# Side-chain changes in a minibinder against an oyster laminin G domain-containing protein

The starting design was an 87-residue minibinder whose three helices lay against the N-terminal helix of its target, a laminin G domain-containing protein from oysters (Ostreidae). Every structure and binding outcome described here was computed rather than measured.

Target sequence, possibly one domain of the protein: MNVQMFMEGVAKELTVLLAFLTLCVTRGQETPSAHGLCSSGMNVFSSEGVYIEPIAKSSVRLHKLHKTFEDGHILSFEMNATSPNGVVFYMASKHQNPSKSEFIALEIVDSYFRYHIKCSHLNAMLTVPRIVANDAQFHKISFQRTRTRGRLTIDGRHFFKNFRVECKGFRSMIFGGLLPEDRTHTDPLQKYESHFEGCIRNLDTSTGVLDEPRYHAVSQCHNT

Starting binder sequence: SKEDALIEKSRRLMMMILRQIEIHLGHPGNFTPEQISIMKQMKVIAKQFLAAAGAKDLAGIKKTHEQIMKLHRELKRAIAEHARRNQ

This is the structural model for those sequences.
Amino acid sequence: MNVQMFMEGVAKELTVLLAFLTLCVTRGQETPSAHGLCSSGMNVFSSEGVYIEPIAKSSVRLHKLHKTFEDGHILSFEMNATSPNGVVFYMASKHQNPSKSEFIALEIVDSYFRYHIKCSHLNAMLTVPRIVANDAQFHKISFQRTRTRGRLTIDGRHFFKNFRVECKGFRSMIFGGLLPEDRTHTDPLQKYESHFEGCIRNLDTSTGVLDEPRYHAVSQCHNT
Amino acid sequence: SKEDALIEKSRRLMMMILRQIEIHLGHPGNFTPEQISIMKQMKVIAKQFLAAAGAKDLAGIKKTHEQIMKLHRELKRAIAEHARRNQ
Repeated sequence: MNVQMFMEGVAKELTVLLAFLTLCVTRGQETPSAHGLCSSGMNVFSSEGVYIEPIAKSSVRLHKLHKTFEDGHILSFEMNATSPNGVVFYMASKHQNPSKSEFIALEIVDSYFRYHIKCSHLNAMLTVPRIVANDAQFHKISFQRTRTRGRLTIDGRHFFKNFRVECKGFRSMIFGGLLPEDRTHTDPLQKYESHFEGCIRNLDTSTGVLDEPRYHAVSQCHNT
Repeated sequence: SKEDALIEKSRRLMMMILRQIEIHLGHPGNFTPEQISIMKQMKVIAKQFLAAAGAKDLAGIKKTHEQIMKLHRELKRAIAEHARRNQ
């Protein structure tokens, strides 16, 4: 028997098993059932947090943010990454003309944080030097945006990027994995085959959220 | 090597499977006693698979893979039977 063919078959069958076991988190958007594989205990706002798996289906989704978030309000959370690449969070506002789509993202690229914002035809990007994102420690991250400035704070250190173009308000946010339909056609984030893996906890939006978060294919953080 | 990369891919997949099993077992009120029993057995086999994959033990990988796929089929059956009883 060819070892490569055998191992390809193993990986294929394990992918099917994983998909089956994650049905519970998808059913959390439906009426809870004591008889299904569904269970929630996930709370991204708590110190226990949520562990995101390195697959596109593993995410935490906030569907109704207050539009004033962009106007000086603060998003903060703690993150412990185990992957060298991946999107930490992503917000998008799509247009029928894909080149006019807008987005904000925090990503890890080759172990370093990269903040990216595209408003109208203008891009602004900030790469954070000297802070290794995936060093197996929690980093305290906050992000604040005004009309003309993005401010990223990591472990109390401030990083700024000025821009002169306003984005429209964003209504939703995704932590972790992105499906093809989540992304704009022009964002650079699809160049990476690996996905964020790690813990997100103590999420605080200074304006709050209007709906409960949706948890997909996630687990609780391990405190070991 | 290509074989080593596939073993590592399978190891990471099984790590994710084990995490999902542990999440479900942390909420036992969502499951029948039979489903819990099957998932506990899957947890044991998943750990054995991880050890075999870490050692690049192909025979151990084969054995534990066959065992966990059998338990997967048993879990599917137990879920389907319970759903029919409660229609």

The interface was largely hydrophobic. Binder helix 1 ran along the target helix from Val3 to Thr22 and also touched target Tyr51 and Pro54. Helix 2 contributed Met42 and Phe49, while helix 3 followed the target from Val3 to Phe20. The loop after binder helix 1 met target Leu37 and Ser39. Each variant was made from, and compared with, the best design so far, called the working design.

## 1. I7M/H27N/H65M

For I7M/H27N/H65M, the computed verdict was a large loss. Binder Ile7 had rested on target Met7, and loop residue His27 had grazed target Ser40. His65, in binder helix 3, had touched target Val10 and hydrogen-bonded to target Glu13, a bond methionine cannot replace. The variant had no reliable pose, so the cause remained uncertain.

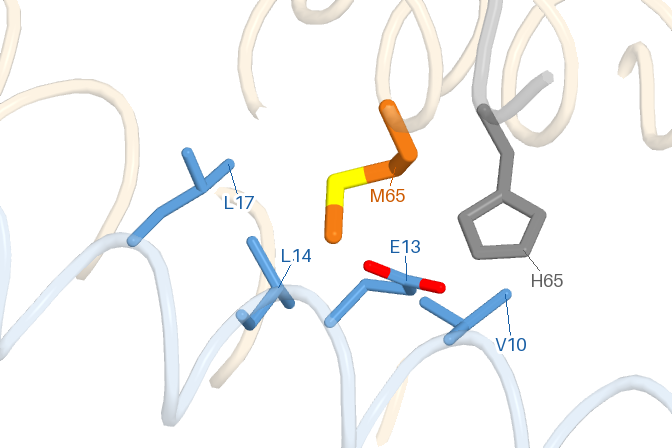
Close-up of H65M, with the old side chain in gray, the new one in orange and target Val10, Glu13, Leu14 and Leu17 in blue. These views use one predicted model apiece and draw its polar contacts as dashes; only those that persist from model to model count as bonds in the text.

## 2. I17F/L75M/H82I

Applied to the starting design, I17F/L75M/H82I yielded a much looser predicted binder. Ile17 of binder helix 1 had nestled among target Leu14, Leu17, Leu18 and Leu21. In helix 3, Leu75 had touched target Phe20, and His82 had no lasting partner. Phenylalanine may have crowded the leucine cluster, but no dependable complex emerged to test this.

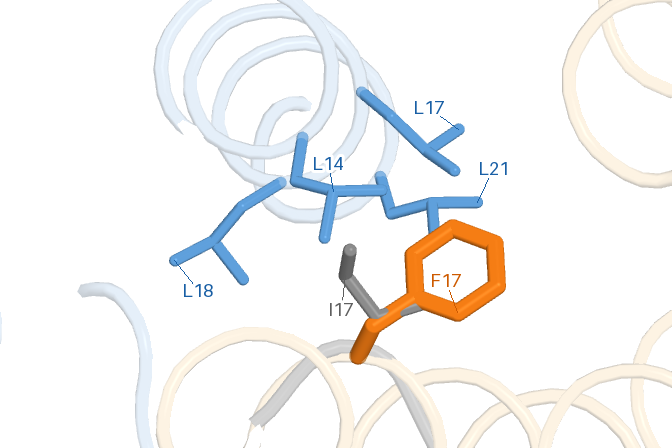
I17F with target Leu14, Leu17, Leu18 and Leu21, the variant laid onto the earlier design's pose.

## 3. L6S/F31R

The L6S/F31R mutant was expected to bind far less avidly than the working design. Binder Leu6 had covered target Gln4, Met7 and Glu8, and loop residue Phe31 had leaned on target Leu37. Both changes replaced hydrophobic side chains with polar ones, and the variant could not be placed with confidence.

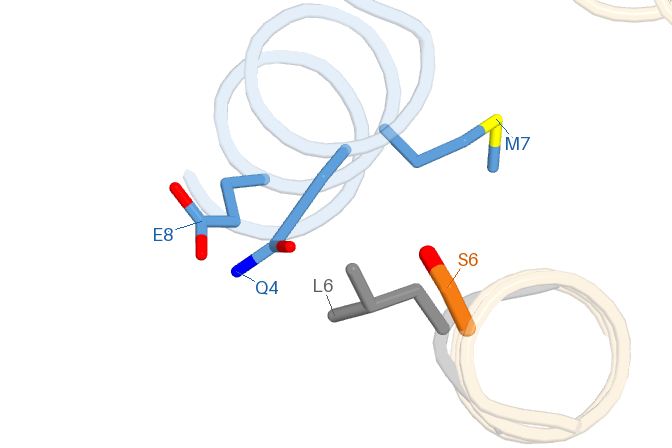
L6S with target Gln4, Met7 and Glu8, the variant superposed on the earlier design's pose.

## 4. I23S/L58F

For I23S/L58F, the predicted outcome was a gain of affinity. In binder helix 1, Ser23 settled against target Ser219, which isoleucine had only brushed. In helix 3, Phe58 kept the contact with target Val3 and also reached target Phe6. Binder His27 gained target Gly41. A smaller side chain may have let the target loop approach while the aromatic ring extended the hydrophobic surface. Both changes entered the working design.

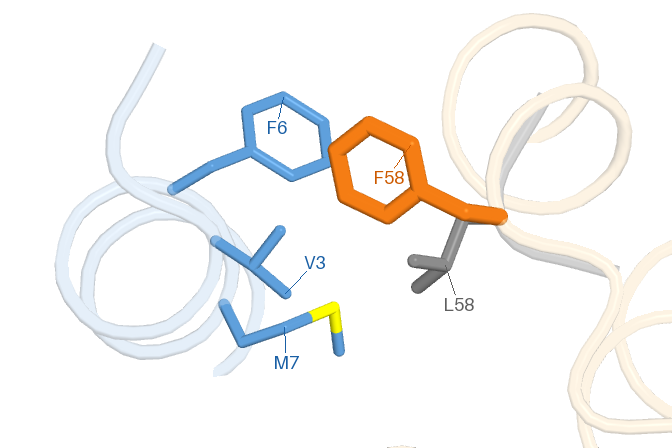
L58F with target Val3, Phe6 and Met7.

## 5. S23I/F31H/F58P

The modelled effect of S23I/F31H/F58P was to weaken binding greatly. The pose shifted, and the changed positions no longer held target Ser219, Leu37, or Val3 and Phe6, respectively. Binder Arg19 also lost its salt bridge to target Glu197. Histidine is more polar than phenylalanine and proline can distort a helix, so any of the changes might have contributed.

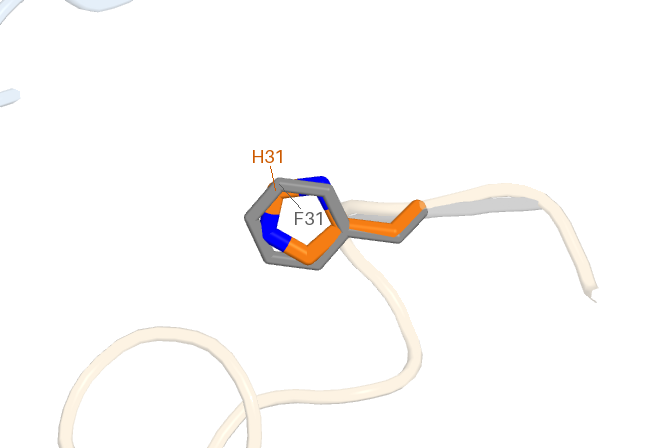
F31H with the old binder laid onto the new pose, where no target residue is close enough to be drawn.

## 6. I17L/H24E

The I17L/H24E variant was predicted to bind far more weakly than the working design, and it found no credible pose. Leucine altered the branching of binder residue 17 within the target's leucine cluster. Binder His24 had hydrogen-bonded to the backbone of target Leu21 and touched target Leu37. If that bond involved the carbonyl oxygen, a charged glutamate could not have donated it.

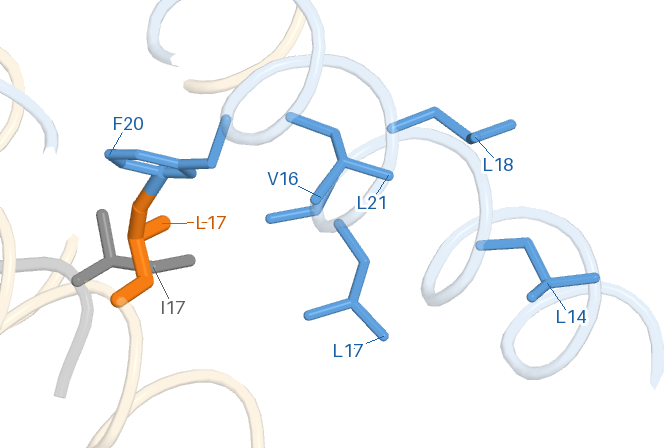
I17L with target Leu14, Val16, Leu17, Leu18, Phe20 and Leu21.

## 7. M16I/H24K/K62L

For M16I/H24K/K62L, the computed verdict was a gain. Binder Ile16 retained target Leu18, Glu53 and Pro54 while giving up Ile55. Lys24, in the same helix, hydrogen-bonded to the backbones of both target Leu21 and Leu37 and lay against both residues, whereas histidine had bonded only to Leu21. Lysine's long, flexible donor plausibly suited this gap. Binder Leu62 offered target Phe6 an uncharged neighbor. The gain belonged to the changes as a set, and all were carried forward.

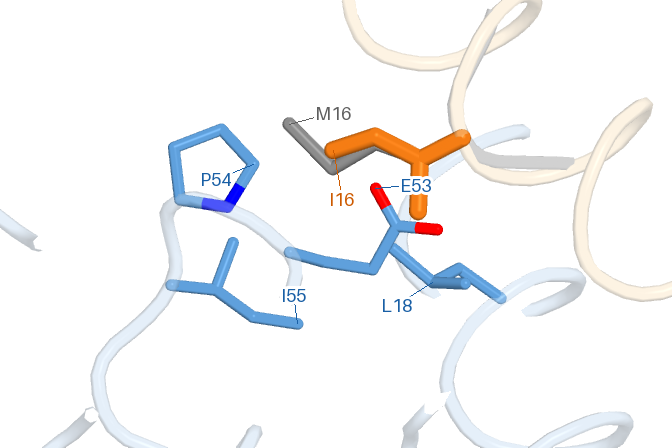
M16I with target Leu18, Glu53, Pro54 and Ile55.

## 8. I16Y/N30T/I79L

Applied to the new working design, I16Y/N30T/I79L yielded a much looser predicted binder. Binder Tyr16 kept its partners and added target Glu197, and Leu79 added target Gly36 to Phe20 and Leu37. However, loop residue Thr30 merely skimmed target Ser40, where asparagine had hydrogen-bonded to the backbone of target Cys38. Binder Arg19 also stopped resting on target Glu53. These losses apparently outweighed the additions.

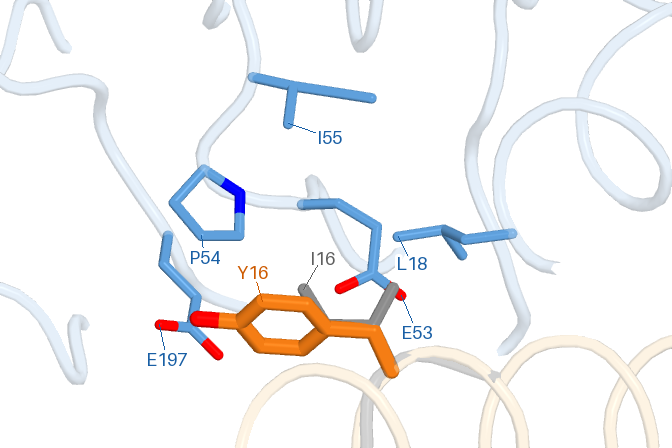
I16Y with target Leu18, Glu53, Pro54, Ile55 and Glu197.

## 9. H27F/L62P

The H27F/L62P mutant was expected to bind about as avidly as the working design, which was retained. Binder Phe27 stayed against target Gly41 and Gln220 but lost the Ser40 contact and the hydrogen bond to Gln220. Binder Pro62 still met target Phe6, and Arg19 gained target His222. A ring at position 27 may matter more than its hydrogen bond.

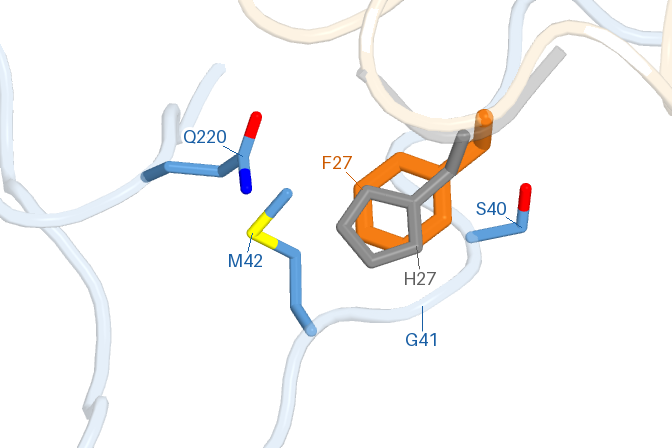
H27F with target Ser40, Gly41, Met42 and Gln220.

## 10. L6E/M14L

For L6E/M14L, the prediction was essentially no change in affinity, and neither change was kept. Binder Glu6 held target Met7 and Glu8, lost Gln4 and brought a like charge near Glu8. Binder Leu14 preserved methionine's contact with target Leu14. Solvent may have screened the repulsion at this end of the interface.

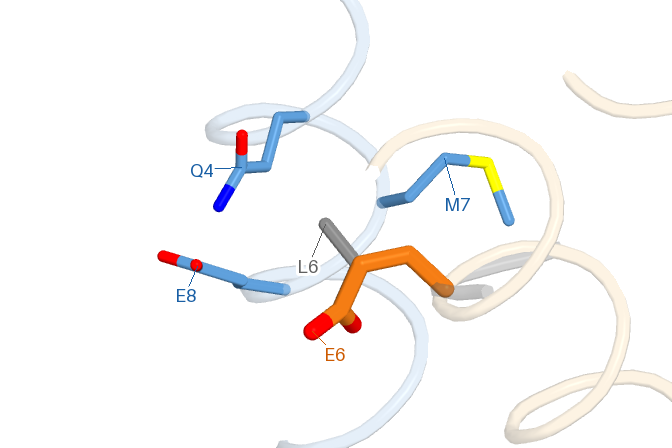
L6E with target Gln4, Met7 and Glu8.

## 11. L6F/S10P

The modelled effect of L6F/S10P was to leave binding much as it was. Binder Phe6 exchanged target Glu8 for Val3, and Pro10 pressed on target Met7, Val10 and Ala11, which serine had scarcely reached. Binder Lys2, Glu3 and Ile7 lost contacts, perhaps offsetting this as proline disturbed the start of helix 1. The working design stood.

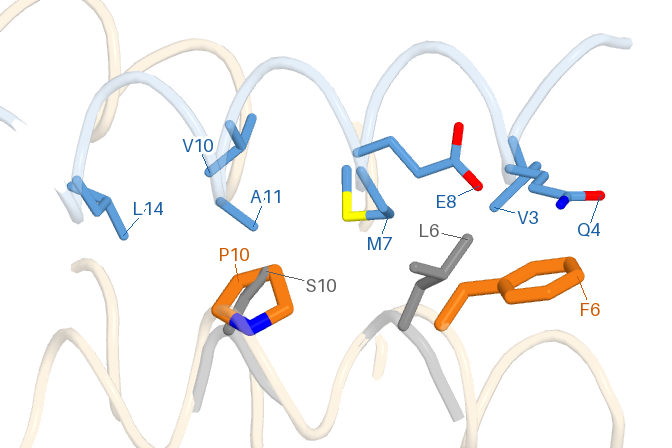
L6F and S10P with target Val3, Gln4, Met7, Glu8, Val10, Ala11 and Leu14.

## 12. I7Y/N30H

The I7Y/N30H variant was predicted to bind far more weakly than the working design. Binder Tyr7 still touched target Met7, but His30 had no stable partner, forfeiting the bond to the target Cys38 backbone. Binder Gln20 lost its bond to the target Val218 backbone, and Arg19 its packing on target Glu53. Together with variant 8, this suggested that Asn30 helped anchor the binder loop.

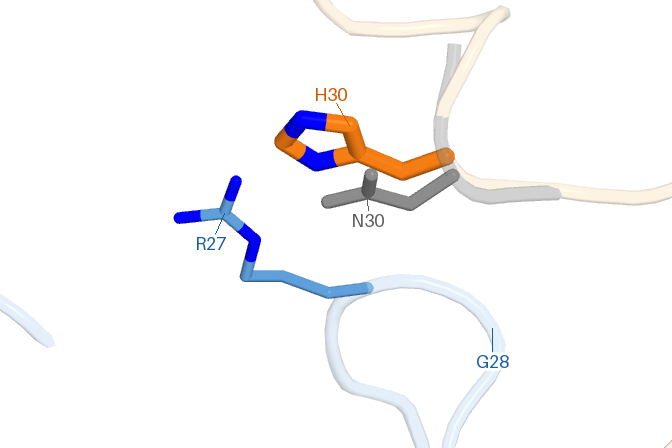
N30H with target Arg27 and Gly28, the old binder laid onto the new pose.

## 13. I16Y/K76M

For I16Y/K76M, the computed verdict was a large loss. Binder Met76 lay on target Phe20 as lysine had, while Tyr16 kept target Leu18 and Pro54 but lost Glu53. Binder Gln20 lost its bond to target Val218, and His27 left target Gly41. Since both Tyr16 variants fared poorly, the bulky ring may fit badly between the target's helix and loop, although it was never tried alone.

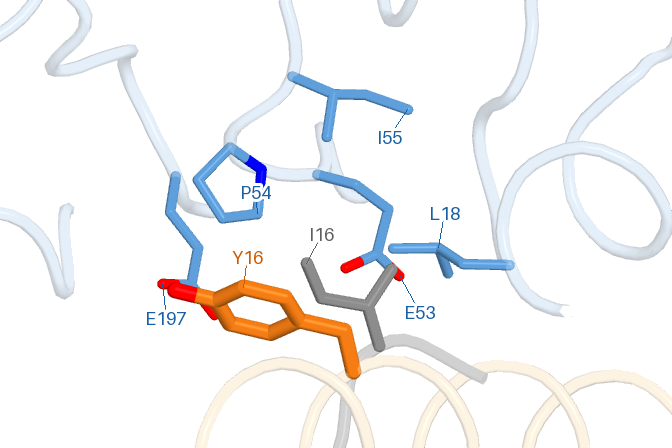
I16Y with target Leu18, Glu53, Pro54, Ile55 and Glu197.

## 14. L75K/A83F

Applied to the working design, L75K/A83F yielded a much looser predicted binder. In a shifted pose, binder Lys75 abandoned target Phe20 and Leu37 for a salt bridge with target Glu30. Binder Phe83 only grazed target Gln29, where alanine had made no steady contact, and Met42 lost target Leu17. The ion pair seemed a poor substitute for hydrophobic packing.

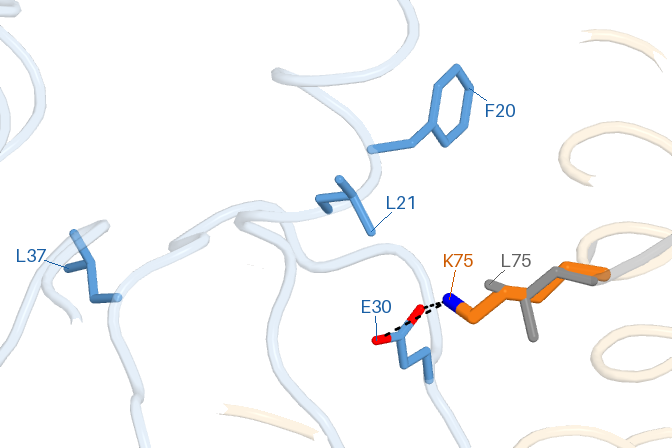
L75K with target Phe20, Leu21, Glu30 and Leu37.

## 15. L6I/F49H/K76R

The L6I/F49H/K76R mutant was expected to bind much as the working design did, and was not adopted. Binder Ile6 kept target Met7 and Glu8 but not Gln4, and Arg76 remained on target Phe20. In helix 2, His49 largely withdrew from target Val10 and Leu14. A new contact between binder His65 and target Leu14 may have compensated.

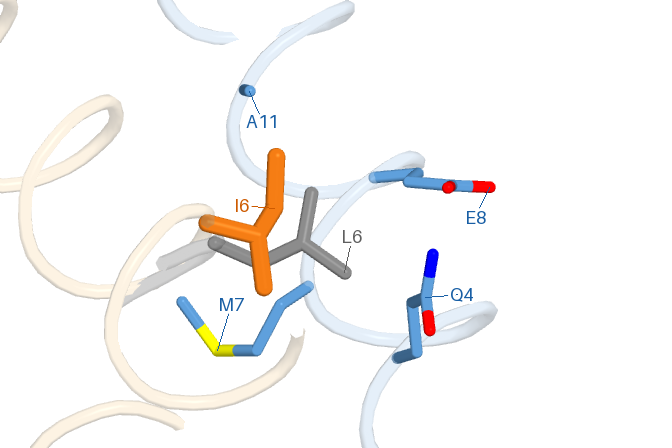
L6I with target Gln4, Met7, Glu8 and Ala11.

## 16. K2R/L6W/S23D

For K2R/L6W/S23D, the predicted outcome was a large loss of affinity. Binder Arg2 kept target Gln4, and Trp6 traded Gln4 for target Ala11, which binder Lys9 relinquished. Asp23 lost target Ser219, and binder His27 again left target Gly41. A larger, charged side chain at position 23 may have kept the target loops away, though tryptophan's bulk could also have contributed.

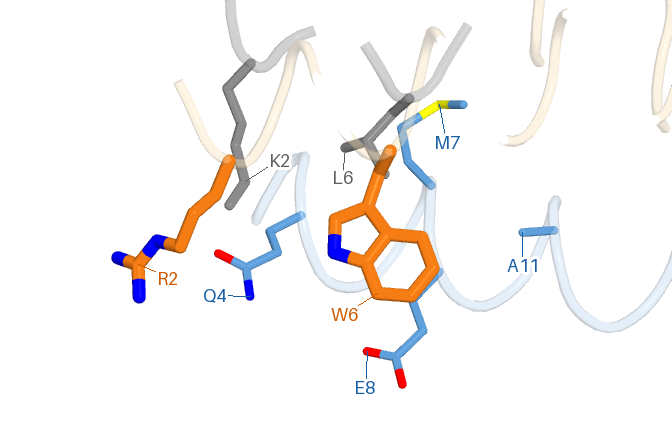
L6W and K2R with target Gln4, Met7, Glu8 and Ala11.

## 17. I16Q/H27Q

The modelled effect of I16Q/H27Q was to weaken binding sharply. Binder Gln16 kept only target Leu18, and Gln27 let go of target Ser40, Gly41 and Gln220. The pose moved, separating binder Ile17 from target Leu21 and Arg19 from target Tyr51 and Glu53. Flexible, polar glutamines presumably held these surfaces less well than a compact aliphatic group and a ring.

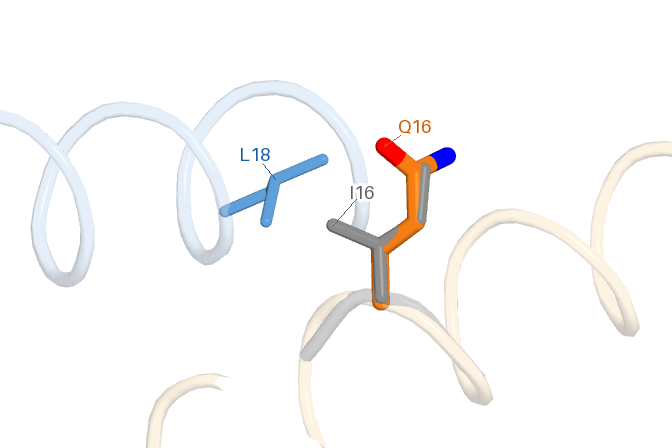
I16Q with target Leu18, the old binder superposed on the new pose.

## 18. S23I/K24H/L62K

The S23I/K24H/L62K variant was predicted to bind far more weakly than the working design. Each change restored a starting residue. Binder Ile23 hardly reached target Ser219, His24 lacked the bond to the target Leu37 backbone, and Lys62 still touched target Phe6. Binder Arg19 lost packing on target Glu53, and His27 on target Gly41. Ile16 and Phe58 thus appeared insufficient to sustain the earlier gains.

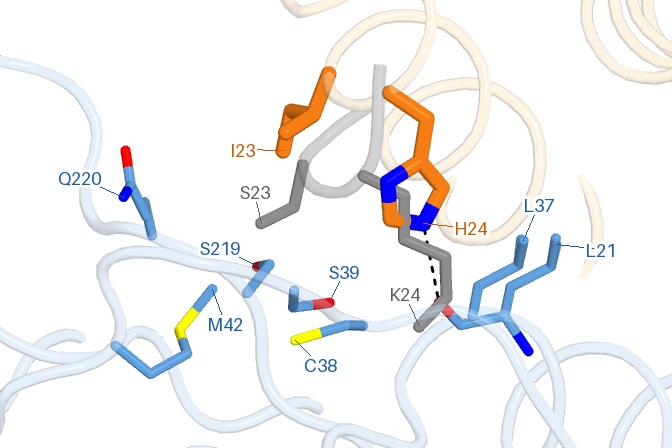
K24H and S23I with target Leu21, Leu37, Cys38, Ser39, Met42, Ser219 and Gln220.

## The final design and what the target favors

The best design was variant 7, which carried M16I/I23S/H24K/L58F/K62L relative to the start. It had a confidently modelled interface and was predicted to bind far better than the starting design.

Final binder sequence: SKEDALIEKSRRLMMIILRQIESKLGHPGNFTPEQISIMKQMKVIAKQFLAAAGAKDFAGILKTHEQIMKLHRELKRAIAEHARRNQ

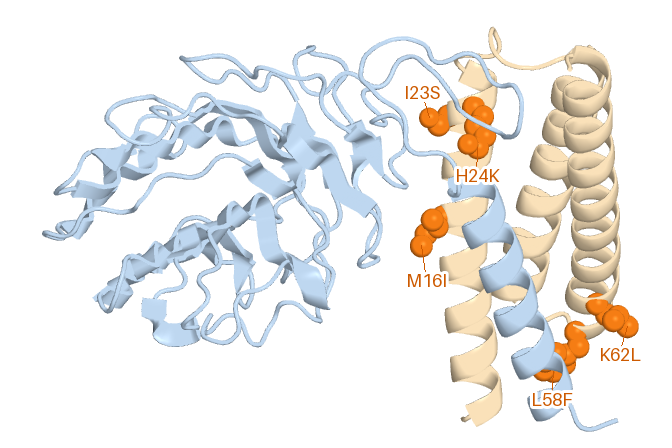
The final complex, with the target in pale blue, the binder in pale orange and side chains that differ from the start as orange spheres.

Because changes always came in groups, preferences at single positions remain inferences. The predictions favored a continuous hydrophobic face along the target helix, with binder Ile17 among the leucines, Leu75 and Ile79 against target Phe20 and Leu37, and Phe58 and Leu62 near target Val3 and Phe6. Binder His65 supplied a hydrogen bond to target Glu13.

Toward the target's loops, they favored compact, hydrophobic Ile16, small Ser23, a long donor in Lys24, a ring at position 27 and hydrophobic Phe31. Binder Asn30 and Gln20 bonded to the target backbone at Cys38 and Val218, while Arg19 paired with target Glu53 and Glu197.

Binder positions 6, 10, 14, 49, 62 and 76 tolerated some substitutions without predicted benefit. The predictions argued against tyrosine or glutamine at 16, isoleucine or aspartate at 23, negative charge at 24, positive charge at 31 or 75, and replacing Ile7, Ile17 or Asn30.